The target is the nucleotide exchange factor GrpE from Bacillaceae.

Target sequence: MNWKFWEKEKEHPLNADMNQLKQQSEQMQEQIANIENQVQKLTRLQYKTGKNTEEQLNTLSETMERTKQASGESDKEIIPQLIRQIDDMDMVSAQLKNDPNWQALIQKWSERLLHTLADLGVKESIHHGDMFDPKRTEAIEAVLPPEPQARPYQIVHIHQRGFYDKDGTIIRKAQVTTVKEDAENG

Starting minibinder sequence: SKRDEYKRRLERLWRRFEKYAKNNPNGISARIMRLLLRLAEIYLQFAPDTDDTYDDIEDLLSDFEEFL

In silico complex, binder last:
Amino acid sequence: MNWKFWEKEKEHPLNADMNQLKQQSEQMQEQIANIENQVQKLTRLQYKTGKNTEEQLNTLSETMERTKQASGESDKEIIPQLIRQIDDMDMVSAQLKNDPNWQALIQKWSERLLHTLADLGVKESIHHGDMFDPKRTEAIEAVLPPEPQARPYQIVHIHQRGFYDKDGTIIRKAQVTTVKEDAENG
Amino acid sequence: SKRDEYKRRLERLWRRFEKYAKNNPNGISARIMRLLLRLAEIYLQFAPDTDDTYDDIEDLLSDFEEFL
Repeated sequence: MNWKFWEKEKEHPLNADMNQLKQQSEQMQEQIANIENQVQKLTRLQYKTGKNTEEQLNTLSETMERTKQASGESDKEIIPQLIRQIDDMDMVSAQLKNDPNWQALIQKWSERLLHTLADLGVKESIHHGDMFDPKRTEAIEAVLPPEPQARPYQIVHIHQRGFYDKDGTIIRKAQVTTVKEDAENG
Repeated sequence: SKRDEYKRRLERLWRRFEKYAKNNPNGISARIMRLLLRLAEIYLQFAPDTDDTYDDIEDLLSDFEEFL
């Protein structure tokens, strides 16, 4: 099946082969610019992770081009797209205190995306409340215990989820906030 | 086909979303809606052709339509 929402896309043959190549270049530049604009807006939401914005832009651009060509390689391409989608949804969900229906909806779909990834053999490597694992996570922030029973190195917030495949290969480390070591832990 | 039905529905939702986003392109709601539509595209283009996929797409588009 050759359904690509991007087929009705911004692409229309301007003309002969030269105009088609010229239009593809202009459309890619325009798509990159549009993605950069979206990324700038999402950067305010995701800036703490530092690397996501540019990777999301690059991944979206690559996926759009491969979607036009792909049928046999879609599994490899969907995984990074779903992961970035989860990241975007998690970031936005954290800021929806005034719209609990949107927040619940986004969290519902983040969970469904995790299920889809699991069907593809990709699993979330760390969850809230787990102990920090430097092989699978990157602590980008450490805070004082939010409650007395929080243990040192316990994960209290996930900024970006980590994933690994069925072979145990790290697709991406989680980026988390952990509890600082505290002399009065306990 | 079921996939074709969802493609047409998604196309209609993209057009309605573009009208909404034209008036409020930087709002948090517009960003959420774009993310949900992008997810539906990802599923329709890449996900396995299974009942579970179409159930997720149906729920996703229905959830989106509730807020549009």

All structures and binding effects here are computational predictions, not experimental measurements.

## Design 1: L44I+D55R

Binder residues L44, in helix 2, and D55, in helix 3, have no lasting contact with GrpE. Mutating both is predicted to destabilize the complex severely, and no reliable binding mode emerges. The contacts do not explain why, though an effect on the binder's own fold is possible.

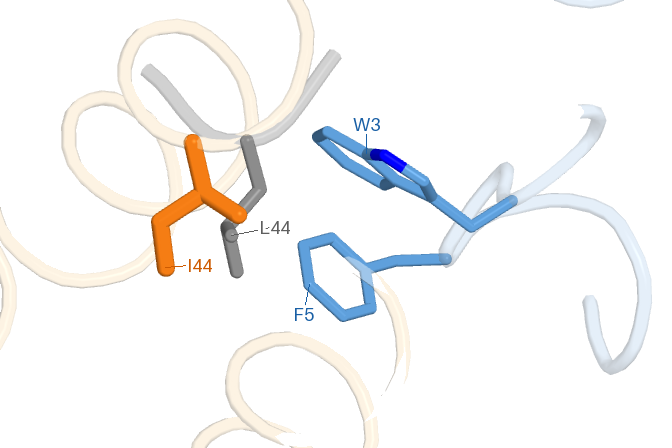
L44I overlaid on the parent's pose with target W3 and F5, showing the old side chain in gray, the new in orange and target residues in blue. Only one of the repeated predictions is pictured each time, with dashes for its possible hydrogen bonds; the description keeps to bonds found in a majority of the models.

## Design 2: R3I+Y43T

R3 in binder helix 1 stays clear of GrpE, while Y43 in helix 2 lies against target W109 and hydrogen-bonds to T116. Predicted affinity falls sharply, and the binder cannot be placed with confidence. Threonine probably lacks the reach to replace tyrosine, although R3I may contribute.

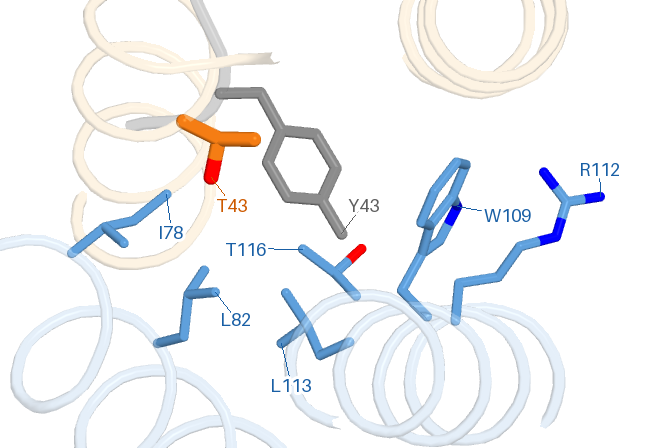
Y43T overlaid on the parent's pose, with target W109, L113 and T116.

## Design 3: M33S

M33, in binder helix 2, rests against target W102. This design comes out behind in the prediction. Serine loses that contact, the binder moves, and its I42 leaves target L82. A small polar side chain is probably a poor partner for the tryptophan ring.

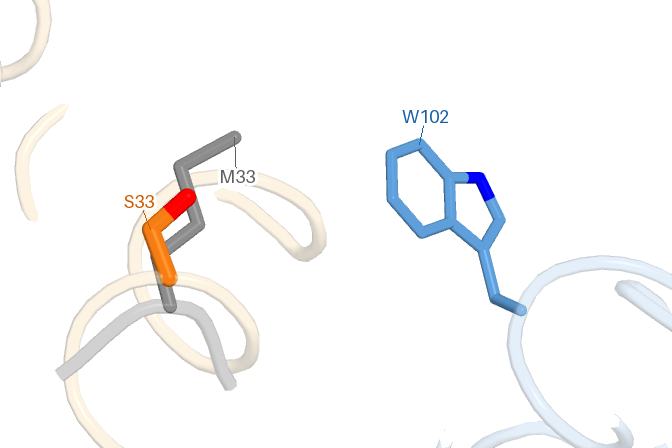
M33S with target W102.

## Design 4: L35I

Midway along binder helix 2, L35 contacts target D88 and M89 and makes a backbone hydrogen bond to Q85. Isoleucine is predicted to destabilize the complex greatly, leaving no dependable docking arrangement. Since the two residues are isomers, shape is the likely issue: isoleucine branches closer to the backbone.

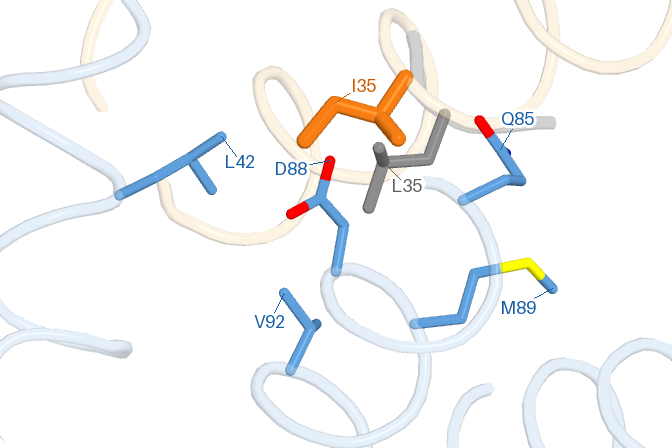
L35I overlaid on the parent's pose, with target Q85, D88, M89 and V92.

## Design 5: N26G+F46Y

N26 sits in the binder loop before helix 2, without a target partner; F46, at that helix's far end, touches target I78. Predicted affinity rises substantially, and this becomes the parent sequence.

Y46 keeps I78, adds target E77 and Q81, and makes a backbone hydrogen bond to S74. G26 has no persistent contact. As the binder resettles, its S29 meets target W102 and its D59 pairs with K108, while its L36 and L39 lose target L105 and W109, respectively. Tyrosine may suit this partly polar patch, and glycine may relax the loop, but their contributions cannot be separated.

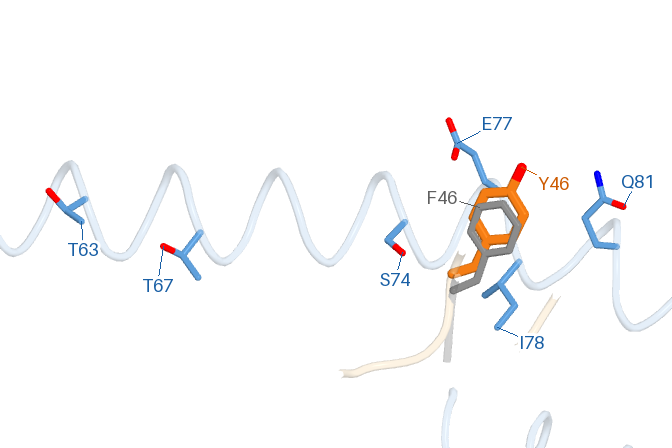
F46Y with target S74, E77, I78 and Q81.

## Design 6: I42L+F67I

In the new parent, binder I42 in helix 2 touches target Q81, and F67 in helix 3 lies against target W102 and L105. The double mutant falls behind in the prediction.

Both positions keep their partners, L42 adds target L82, and binder L39 regains W109. However, the binder shifts and its Y46 loses target S74 and E77. That loss, or poorer packing without the F67 ring, could account for the result.

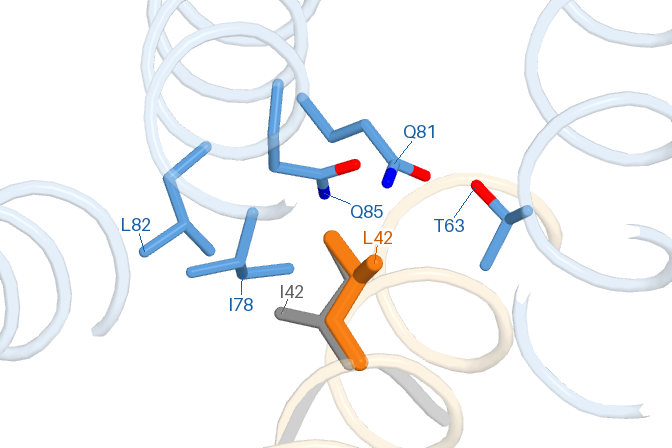
I42L with target Q81, L82 and Q85, the parent overlaid on the new pose.

## Design 7: D63Y

D63 in binder helix 3 touches target L105, forms a salt bridge with K108 and hydrogen-bonds to W109. With tyrosine, predicted affinity drops steeply and the placement becomes uncertain. A bulky neutral ring presumably cannot replace a compact carboxylate that serves both the lysine and the tryptophan NH.

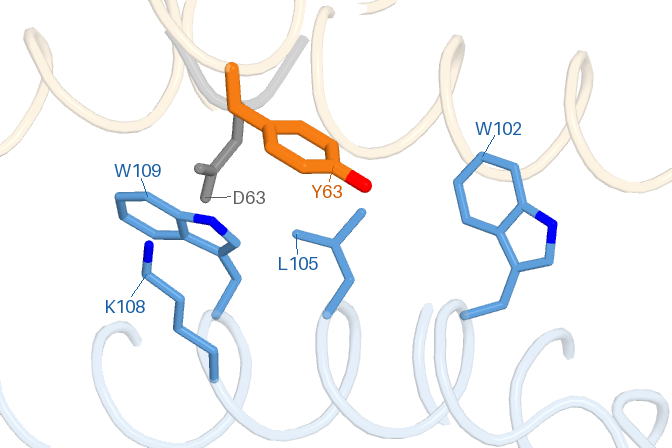
D63Y overlaid on the parent's pose, with target L105, K108 and W109.

## Design 8: R34Y

R34, in binder helix 2, has no regular partner on GrpE. The mutation is predicted to stabilize the complex and joins the parent sequence. Y34 lies against target Y47, and this aromatic contact plausibly outweighs the hydrogen bond lost between binder R31 and target Q95 as the binder repositions.

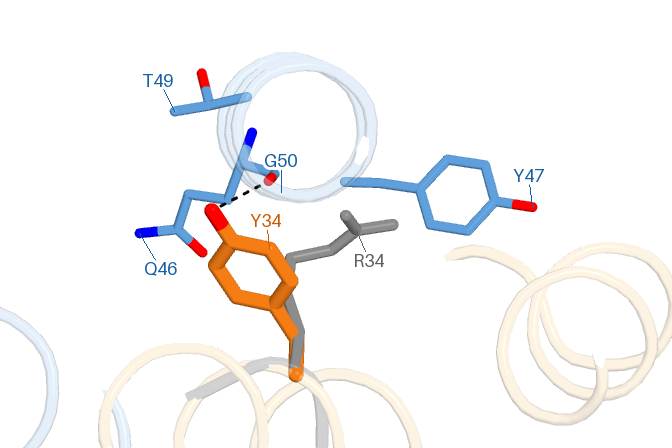
R34Y with target Q46, Y47 and T49, the parent overlaid on the new pose.

## Design 9: E18R

E18 in binder helix 1 makes no sustained target contact in this parent. Reversing its charge leaves predicted affinity essentially unchanged, so the parent is kept. R18 only grazes target L57 and N58, probably too lightly to matter. The binder's movement also separates its R38 from the like-charged target R84, without evident benefit.

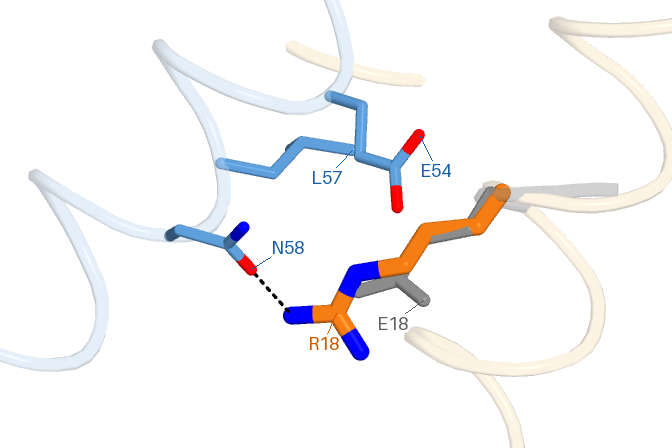
E18R with target E54, L57 and N58, the parent overlaid on the new pose.

## Design 10: Q45Y

Q45, late in binder helix 2, does not engage GrpE. The tyrosine design comes out ahead in the prediction and becomes the parent sequence.

Y45 finds no lasting partner either, so the benefit appears indirect. In the adjusted arrangement, binder R31 recovers its hydrogen bond to target Q95, while binder Y46 touches target K76 and hydrogen-bonds to the backbone of D75.

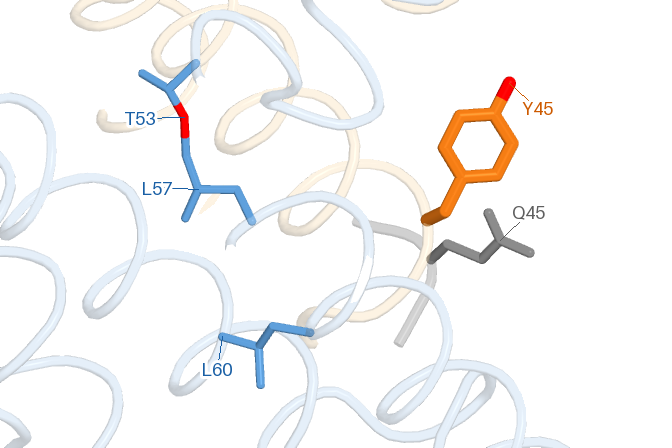
Q45Y with target T53, L57 and L60.

## Design 11: L36A+Y46K

Both positions lie in binder helix 2. L36 touches target W109; Y46 contacts target K76, I78 and Q81 and bonds to the D75 backbone. Together the mutations are predicted to destabilize the complex.

A36 still reaches W109, but K46 retains only I78 and Q81. The binder shifts and gains contacts elsewhere, yet its D56 and D59 slip off W109 and its Y43 leaves target L82. Losing either the tyrosine's hydrogen bond or the leucine's bulk could be responsible.

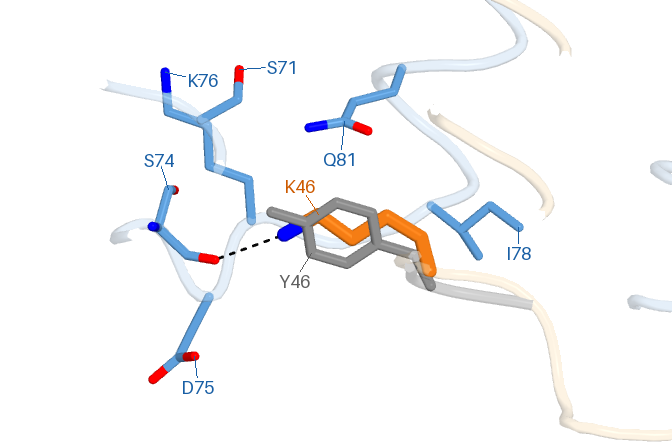
Y46K with target D75, K76, I78 and Q81, the parent overlaid on the new pose.

## Design 12: G27S+L60I

Binder G27, in the loop, brushes target Y47, and L60 in helix 3 sits against target W109. This pair finishes far behind in the prediction.

I60 keeps W109, but S27 loses Y47. Despite some gains elsewhere, binder I28 and R31 pull away from target V92, and binder I32 from L96. Serine may restrict the loop and displace the start of helix 2, though L60I cannot be excluded.

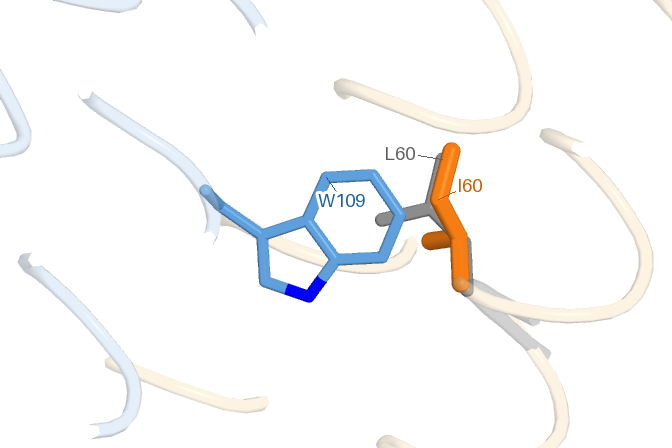
L60I with target W109, the parent overlaid on the new pose.

## Design 13: D63R

Binder D63 still contacts target L105, pairs with K108 and hydrogen-bonds to W109. Arginine is predicted to destabilize the complex strongly, with no trustworthy placement. It would bring positive charge beside K108, but neutral tyrosine also fares badly, so loss of the small acidic group is the likelier common cause.

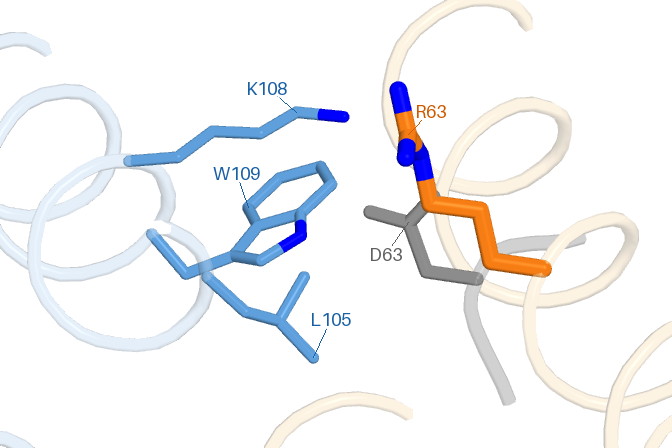
D63R overlaid on the parent's pose, with target L105, K108 and W109.

## Design 14: A30L

A30, early in binder helix 2, touches target Y47. Leucine comes out about level in the prediction, and the parent stays. L30 loses Y47, while a shift brings binder L39 against target W109; the two changes may offset each other.

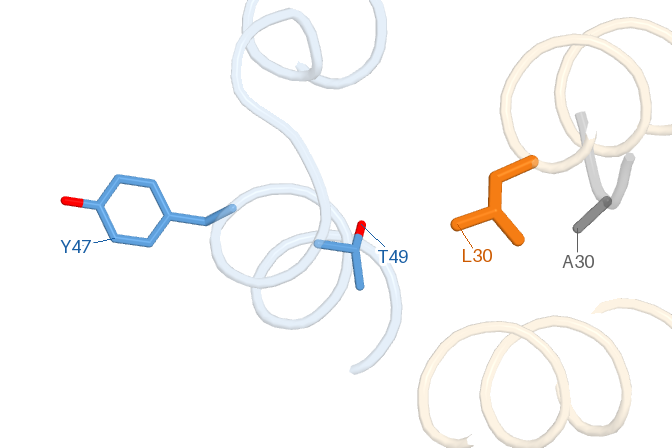
A30L with target Y47 and T49.

## Design 15: L35W

Binder L35 now contacts target V92 as well as D88 and M89, and keeps its backbone bond to Q85. With tryptophan, predicted affinity falls drastically and no convincing complex is modelled. Together with L35I, this suggests a site closely fitted to leucine, intolerant of both extra bulk and different branching.

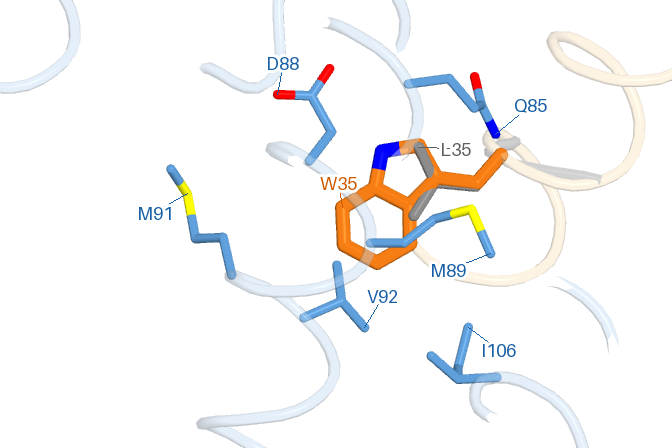
L35W overlaid on the parent's pose, with target Q85, D88, M89 and V92.

## What the predictions favor

The best sequence is design 10, carrying N26G+R34Y+Q45Y+F46Y. It comes out far ahead of the start in the prediction, with a confidently modelled interface.

Final sequence: SKRDEYKRRLERLWRRFEKYAKNNPGGISARIMYLLLRLAEIYLYYAPDTDDTYDDIEDLLSDFEEFL

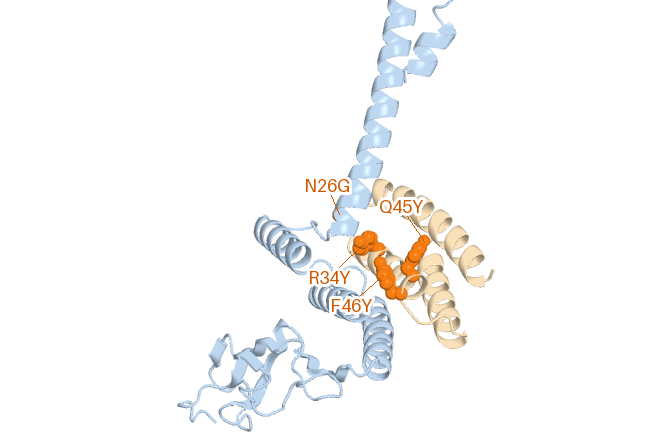
The whole final complex, with GrpE in pale blue, the binder in pale orange and the mutated side chains as orange spheres.

The predictions favor a largely hydrophobic face on binder helix 2. I28, I32, L35, L36 and L39 cover target V92, L96, W102, I106, M89, W109 and L113, with leucine preferred at 35. Binder R38 adds a salt bridge to target D88. Tyrosines suit binder positions 43 and 46, combining packing with hydrogen bonds to target T116 and the D75 backbone.

On binder helix 3, acidic side chains complement the target's positive charges: D56 and D59 pair with R112, and D63 with K108. Binder L60 and F67 supply nonpolar contact with target W109, W102 and L105.

Target Y47 offers another foothold, contacted in the final model by binder F17, G26, A30, R31 and Y34. Nearby, binder W14 and E18 engage target R44. Tyrosine is favored at binder position 34 and, apparently indirectly, at 45.

The predictions argue against isoleucine or tryptophan at binder position 35, tyrosine or arginine at 63, and serine at 33. Shortening Y43, replacing Y46 with lysine and giving G27 a side chain also look risky, although each is tested only alongside another mutation.